# Substitutions at the interface of a minibinder and urease subunit gamma

The binder covered a surface of urease subunit gamma from Nitrososphaerota made up of loops, adjoining helices and a little strand. This surface combined basic side chains, hydrophobic patches and exposed backbone available for hydrogen bonding. All structures and outcomes described here were predicted by computation, and none was measured in an experiment.

Target sequence: MIDIQIIIKGEKAQNSFSQKYYYPHESDEEIFFNSVQLVIARIEKKLKINLNEVLTIFLDFLVREHRKKRDIDEIKENLSKLLTHDQVLIGVPELVKKIEFSGRIDLNPKFTIVLNEPILIPEYIIKA

Starting binder, 63 residues: SRMEEIKRRASELSPEGKEKLLAFITEWIESFLEDIDDNYSEEQQKNIFQIFLTDVEAFIDNL

In the starting model, the binder's second helix lay across the target's Leu89 and Ile90, and the following loop reached the target's Arg42 and Lys45. The third helix ran past the target's Asn52, Leu51 and Phe17 toward the loop from Gly10 to Ala13. Each variant was built from the running best and compared with it.

## The second helix and the target's basic patch

The binder bearing S31Q was predicted to engage the target more tightly than the starting design did. In the binder's second helix, Ser31 had hydrogen bonded to the target's Arg42 and the backbone of Lys48. Glutamine gave up the side-chain bond to Arg42, kept the backbone bonds and rested against the target's Lys48 and Leu89. Nearby, the binder's Glu27 gained a salt bridge to Lys48, while its Asp35 lost one to Arg42. The longer side chain may have helped by covering more surface in this setting. S31Q was carried forward.

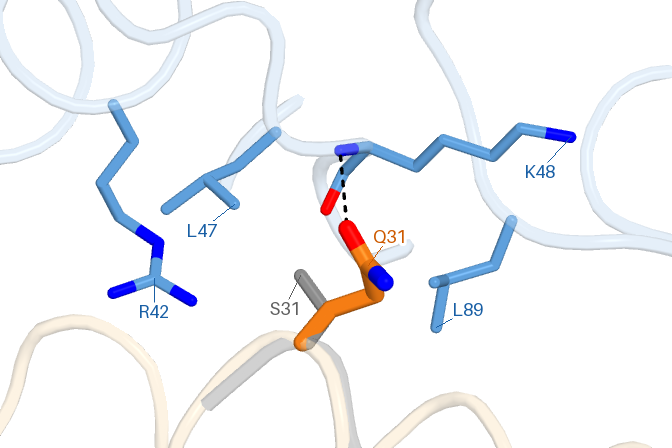
S31Q beside the target's Arg42, Leu47, Lys48 and Leu89, with the old side chain in gray, the new one in orange and target residues in blue. These views use one predicted model apiece and draw its polar contacts as dashes; the description keeps to bonds found in a majority of the models.

The W28F variant, built from the new running best, was by far the weaker binder in the prediction. The binder's Trp28 had lain against the target's Asn50 and Leu89, and with phenylalanine the complex could not be modelled reliably. The smaller ring probably could not fill the space occupied by the indole, and tryptophan was kept.

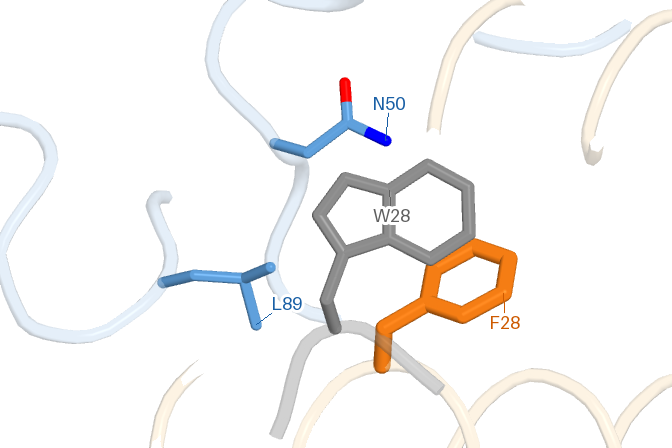
W28F with the target's Asn50 and Leu89.

When A23E was made, predicted recognition of the target continued essentially unaltered. The binder's Ala23 had only grazed the target's Ile90, whereas glutamate made fuller contact. Any benefit may have been offset by placing a charge beside a hydrophobic residue. The substitution was not adopted.

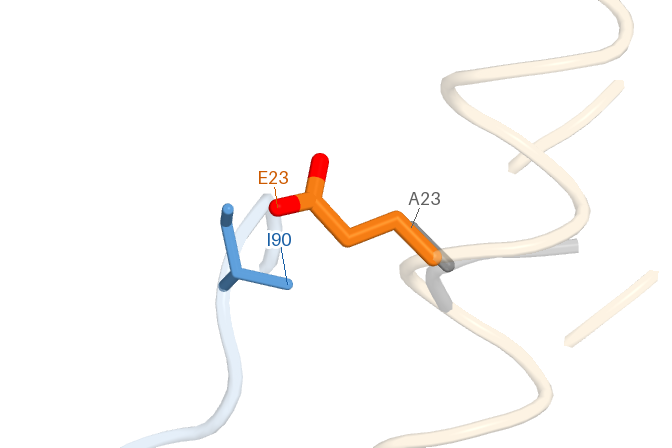
A23E next to the target's Ile90.

Under E27F and D35Q together, predicted affinity went down sharply. The binder's Glu27 had paired with the target's Lys48, leaned on Leu89 and Ile90, and hydrogen bonded to the Ile90 backbone. In the binder's loop, Asp35 had formed a salt bridge with the target's Lys45. The variant had no dependable placement and was discarded. Removing negative charges opposite lysines was a plausible cause, although the effects of the two substitutions could not be separated.

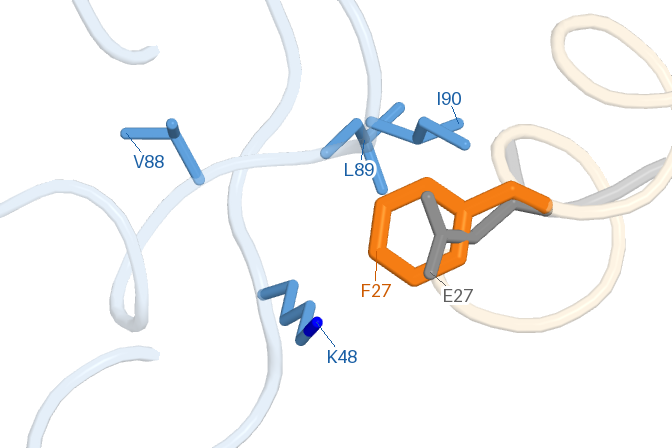
E27F, with the variant laid onto the earlier design's pose, near the target's Lys48, Val88, Leu89 and Ile90.

## The adjoining faces of the second and third helices

With A58M, computed affinity for the target improved. In the binder's third helix, Ala58 had contacted the target's Phe17, and methionine extended that contact to Ile8 and Leu51. Its long, flexible, nonpolar side chain appeared to suit a hydrophobic patch that alanine left partly uncovered. The gain came even though the binder's Asp55 drew away from the target's Leu51 and lost its hydrogen bonds to the Leu51 and Asn52 backbone. A58M joined the running best.

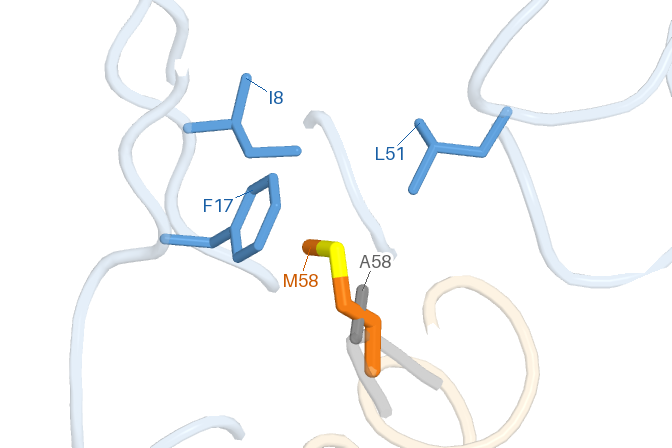
A58M among the target's Ile8, Phe17 and Leu51.

Q31F and D55W were examined together, and modelled binding was greatly diminished. The binder's Gln31 had hydrogen bonded to the target's Lys48 backbone, while its Asp55 now only brushed the target's Asn50, Leu51 and Asn52. No trustworthy bound arrangement emerged. Phenylalanine could not supply the glutamine's side-chain bond, and either bulky ring might have crowded the interface. Neither substitution was kept.

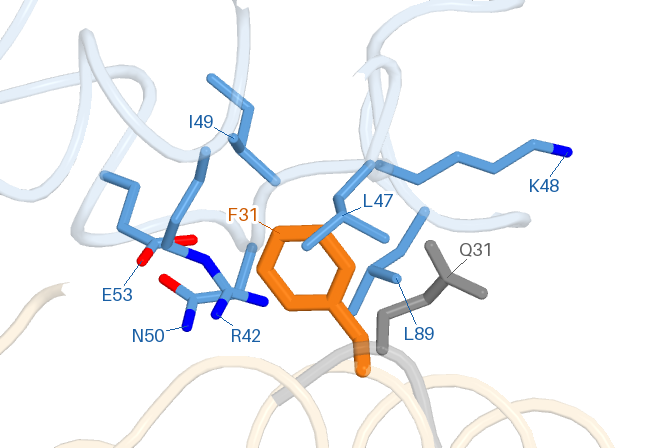
Q31F, with the variant laid onto the earlier design's pose, amid target residues including Arg42, Lys48, Asn50 and Leu89.

The binder bearing F32K was predicted to engage the target far less tightly than the running best did. The binder's Phe32 had bonded through its backbone to the target's Arg42, whereas lysine formed a salt bridge with the target's Glu53. The binder's Asp35 switched its salt bridge from Lys45 to Arg42, and its Tyr40 left the target's Leu38. The new ion pair apparently did not compensate for losing a hydrophobic ring or adding positive charge near the basic patch. Phe32 stayed.

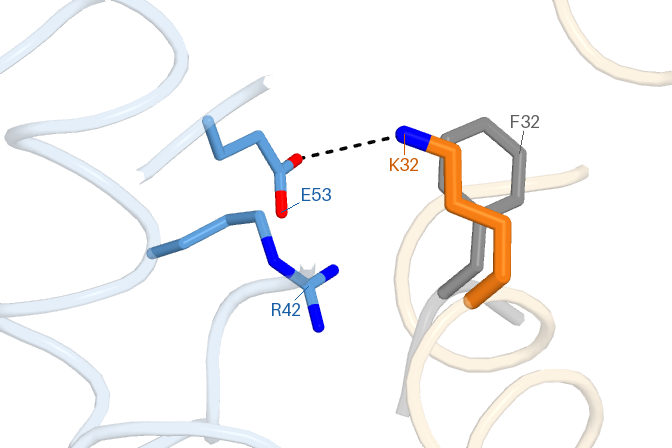
F32K with the target's Arg42 and Glu53.

Built from the same running best, the E27R variant was computed to be much the weaker binder. It removed the carboxylate with which the binder's Glu27 had engaged the target's Lys48 and the Ile90 backbone, and its position on the target was left uncertain. Loss of those bonds, perhaps compounded by repulsion between arginine and Lys48, was the likely explanation. Glutamate was retained.

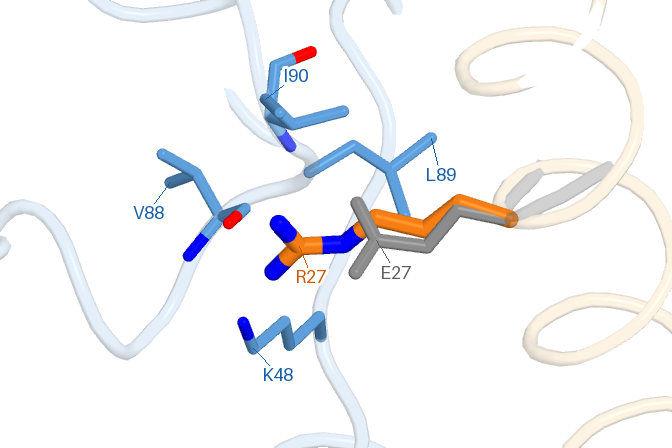
E27R, with the variant laid onto the earlier design's pose, beside the target's Lys48, Val88, Leu89 and Ile90.

When F32Y and D55L were made together, predicted recognition deteriorated severely. The first added a hydroxyl to the binder's ring near the target's Arg42. The second put a nonpolar side chain where aspartate had loosely faced the target's Asn50, Leu51 and Asn52. Without a reliable model of the complex, the contacts could not show which change was responsible, and both were dropped.

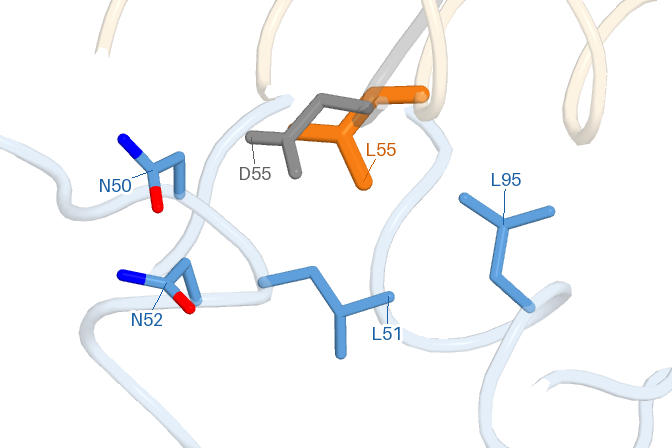
D55L near the target's Asn50, Leu51, Asn52 and Leu95.

Under F24L, computed affinity went down steeply. The binder's Phe24 made only glancing contact with the target's Leu89, Ile90 and Val92 at this stage, yet the leucine variant could not be placed with any certainty. Such light contacts did not explain so large a loss. The ring, which was kept, may have supported the binder's own helical packing.

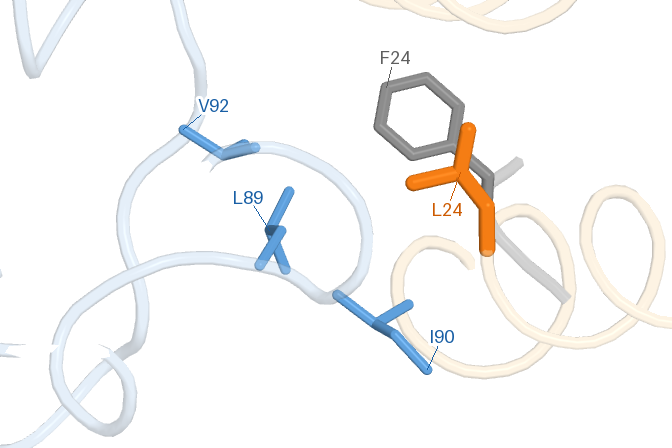
F24L beside the target's Leu89, Ile90 and Val92.

## The target's loop from Leu47 to Asn50 and its surroundings

With D55E, predicted affinity improved. Whereas the binder's Asp55 had merely skimmed the surface, glutamate settled against the target's Asn50 and Leu51 and hydrogen bonded to the backbone of Leu51 and Asn52. Backbone amides at the start of a helix are good partners for a carboxylate, and the extra methylene probably supplied the reach to restore the bonds lost when Met58 was introduced. The binder's Tyr40 lost contact with the target's Leu38. D55E was carried forward.

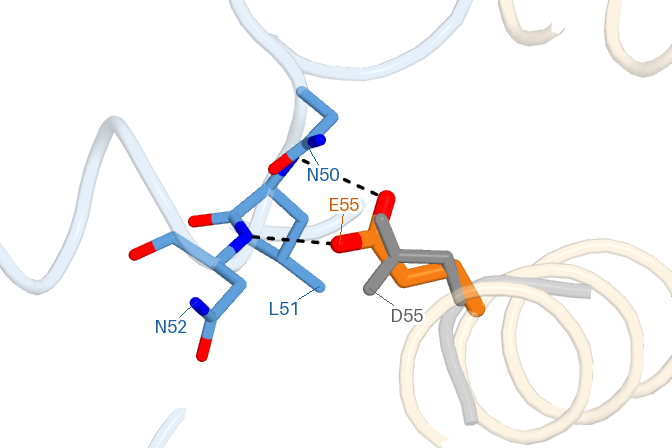
D55E with the target's Asn50, Leu51 and Asn52.

Q50N was examined next, and modelled binding was largely unaffected. Neither the binder's Gln50, in the third helix, nor the shorter asparagine made lasting contact with the target, consistent with a position outside the working interface. The running best was unchanged.

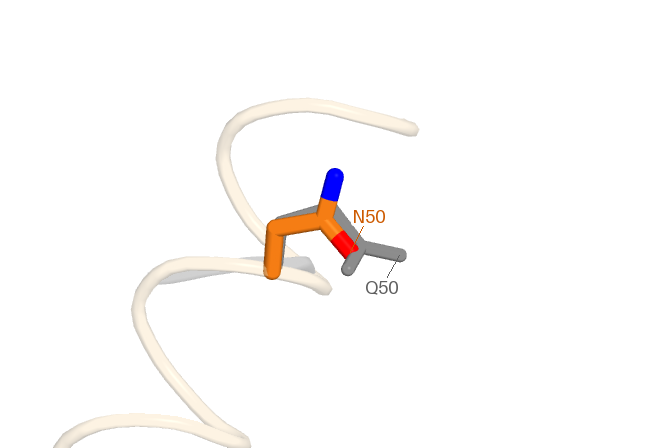
Q50N on the binder, with no target residue close enough to be drawn.

The binder bearing E27A was predicted to engage the target less tightly than the running best did. Alanine lost the salt bridge to the target's Lys48 and the bond to the Ile90 backbone, and it scarcely reached Leu89 and Ile90. A new contact between the binder's Gln31 and the target's Leu47 did not make up the difference. Because alanine added neither bulk nor charge, the result suggested that glutamate's own interactions mattered. Glu27 remained.

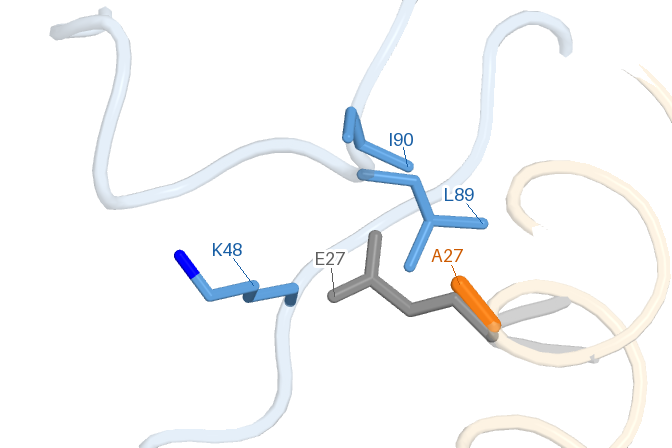
E27A near the target's Lys48, Leu89 and Ile90.

A variant combining Q31S and F59L was built from the running best and was predicted to be the stronger binder. The restored Ser31 hydrogen bonded to the target's Arg42 through both side chain and backbone, and it kept the bond to the Lys48 backbone. The binder's Leu59, like Phe59 before it, only skirted the target around Gly91 and Leu95.

Elsewhere, the binder's Lys20 exchanged proximity to the target's like-charged Lys12 for a salt bridge with Glu94, and its Ala23 and Phe24 closed onto the target's Ile90 and Leu89, respectively. The binder's Glu27 lost contact with Leu89, and its Glu34 with Leu47. These changes suggested a small resettling of the second helix, which this comparison alone could not assign to either substitution. Both were carried forward.

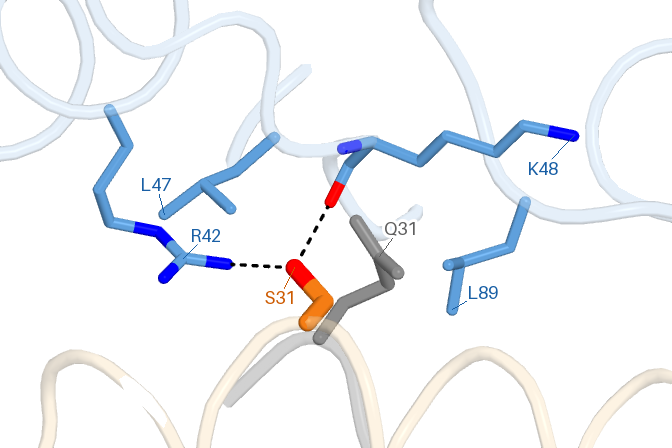
Q31S with the target's Arg42, Leu47, Lys48 and Leu89.

When E55D was made, predicted recognition deteriorated. The shorter side chain lost the hydrogen bonds to the target's Leu51 and Asn52 backbone and hardly met Asn50 and Leu51. The binder's Trp28, Thr54 and Asn62 also lost packing against the target's Asn50, Phe17 and Lys12, respectively, although its Met58 reached the target's Leu95. Since the charge was unchanged, the result again pointed to side-chain length. Glu55 was kept.

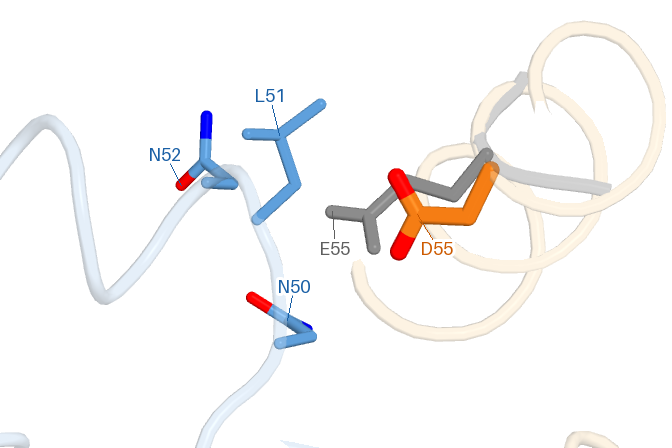
E55D beside the target's Asn50, Leu51 and Asn52.

## The binder's C-terminal end and central helical contacts

Under N62K, computed affinity went down sharply. Near the end of the third helix, the binder's Asn62 had nestled against the target's Gly10, Lys12, Ala13 and Leu95 and hydrogen bonded to the backbone of Glu11, Lys12 and Ala13. Lysine retained only the Leu95 contact, and the binder's Asp35 parted from the target's Leu47. A compact amide that both donates and accepts hydrogen bonds probably matched this loop in a way that a long, positive side chain could not. Asn62 was retained.

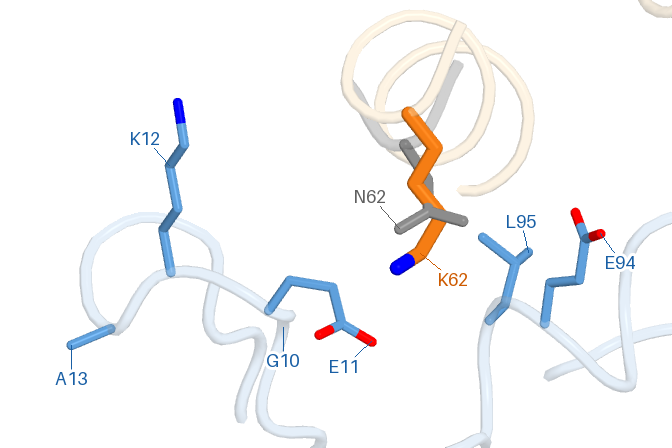
N62K with the target's Gly10 to Ala13, Glu94 and Leu95.

With S31Q applied to the current running best, predicted affinity worsened greatly. Glutamine lay against the target's Leu47 and Lys48 and kept the Lys48 backbone bond, but serine's hydrogen bonds to Arg42 disappeared, as did packing between the binder's Phe32 and that arginine. The same substitution had helped the starting design, where a backbone bond to Arg42 survived. The binder had since acquired Glu55, Met58 and Leu59, so the preference at position 31 apparently depended on its surroundings. The result also implied that serine had contributed to the gain from Q31S with F59L. Ser31 stayed.

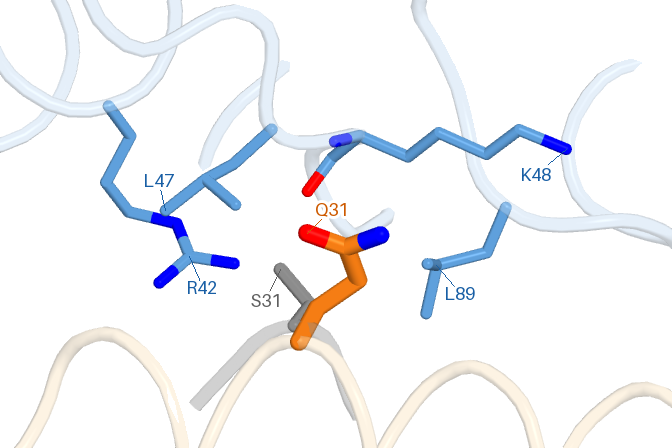
S31Q among the target's Arg42, Leu47, Lys48 and Leu89.

E27Q and E55W were examined together, and modelled binding was strongly diminished. The binder's Gln27 kept the bond to the target's Ile90 backbone but lacked the salt bridge to Lys48. The binder's Trp55 spread over the target's Phe17, Leu51, Asn52 and Leu95 without glutamate's hydrogen bonds. The whole binder shifted, with its Phe24 moving from the target's Leu89 and Ile90 to Leu95, and its Trp28 leaving the target's Asn50. The added nonpolar contact seemed a poor exchange for the polar bonds, though neither substitution was isolated. Both were rejected.

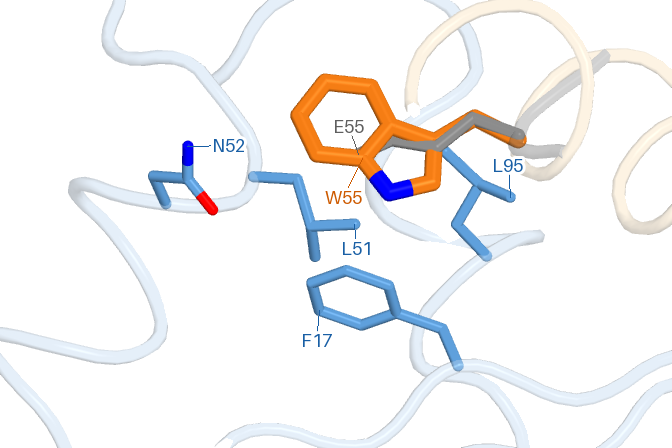
E55W, with the old binder laid onto the new pose, near the target's Phe17, Leu51, Asn52 and Leu95.

The binder bearing L63M was predicted to engage the target about as tightly as the running best did. Neither leucine nor methionine at the binder's last position held a persistent contact with the target. A new contact between the binder's Leu59 and the target's Gly91 brought no evident benefit, and the substitution was not adopted.

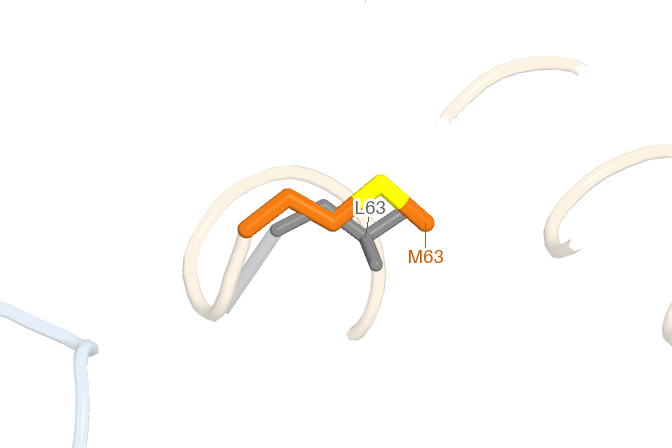
L63M on the binder, with no target residue near enough to be shown.

## The complete interface

The best design overall was the variant produced by Q31S with F59L. Because position 31 had returned to serine, it differed from the start only by D55E, A58M and F59L. It was predicted to bind far better than the starting design, and its interface was modelled with confidence.

Final binder: SRMEEIKRRASELSPEGKEKLLAFITEWIESFLEDIDDNYSEEQQKNIFQIFLTEVEMLIDNL

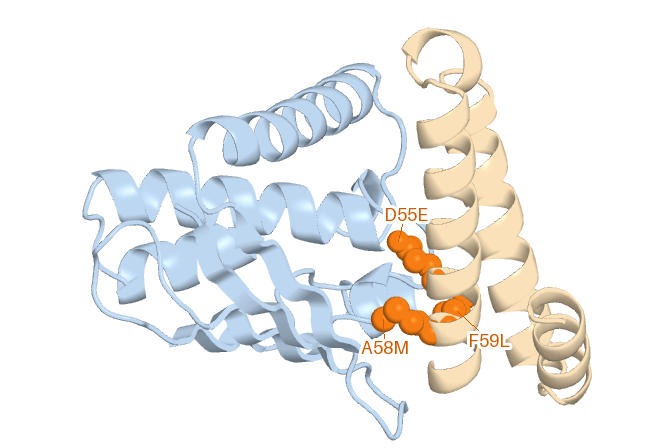
The whole final complex, with the target in pale blue, the binder in pale orange and the side chains that differ from the start as orange spheres.

The predictions favored a binder that met the target's exposed backbone with polar side chains of suitable length. These were glutamate at binder position 27 for the Ile90 backbone and the charge of Lys48, glutamate at 55 for the Leu51 and Asn52 backbone, and asparagine at 62 for the loop from Glu11 to Ala13. In the final setting they also favored serine at 31, bonded to the target's Arg42. The binder's Asp35 complemented Arg42 and Lys45, although it was never changed alone.

Among the binder's nonpolar positions, the predictions favored methionine at 58 against the target's Ile8, Phe17 and Leu51, tryptophan at 28 against Asn50 and Leu89, and phenylalanine at 24 and 32. Leucine at 59 had no demonstrated benefit of its own, and the changes tried at 23, 50 and 63 mattered little. The predictions argued against positive charge at 27, 32 or 62, smaller side chains at 24, 27 or 28, and combinations that replaced the polar residues at 27, 31 or 55 with large hydrophobic ones.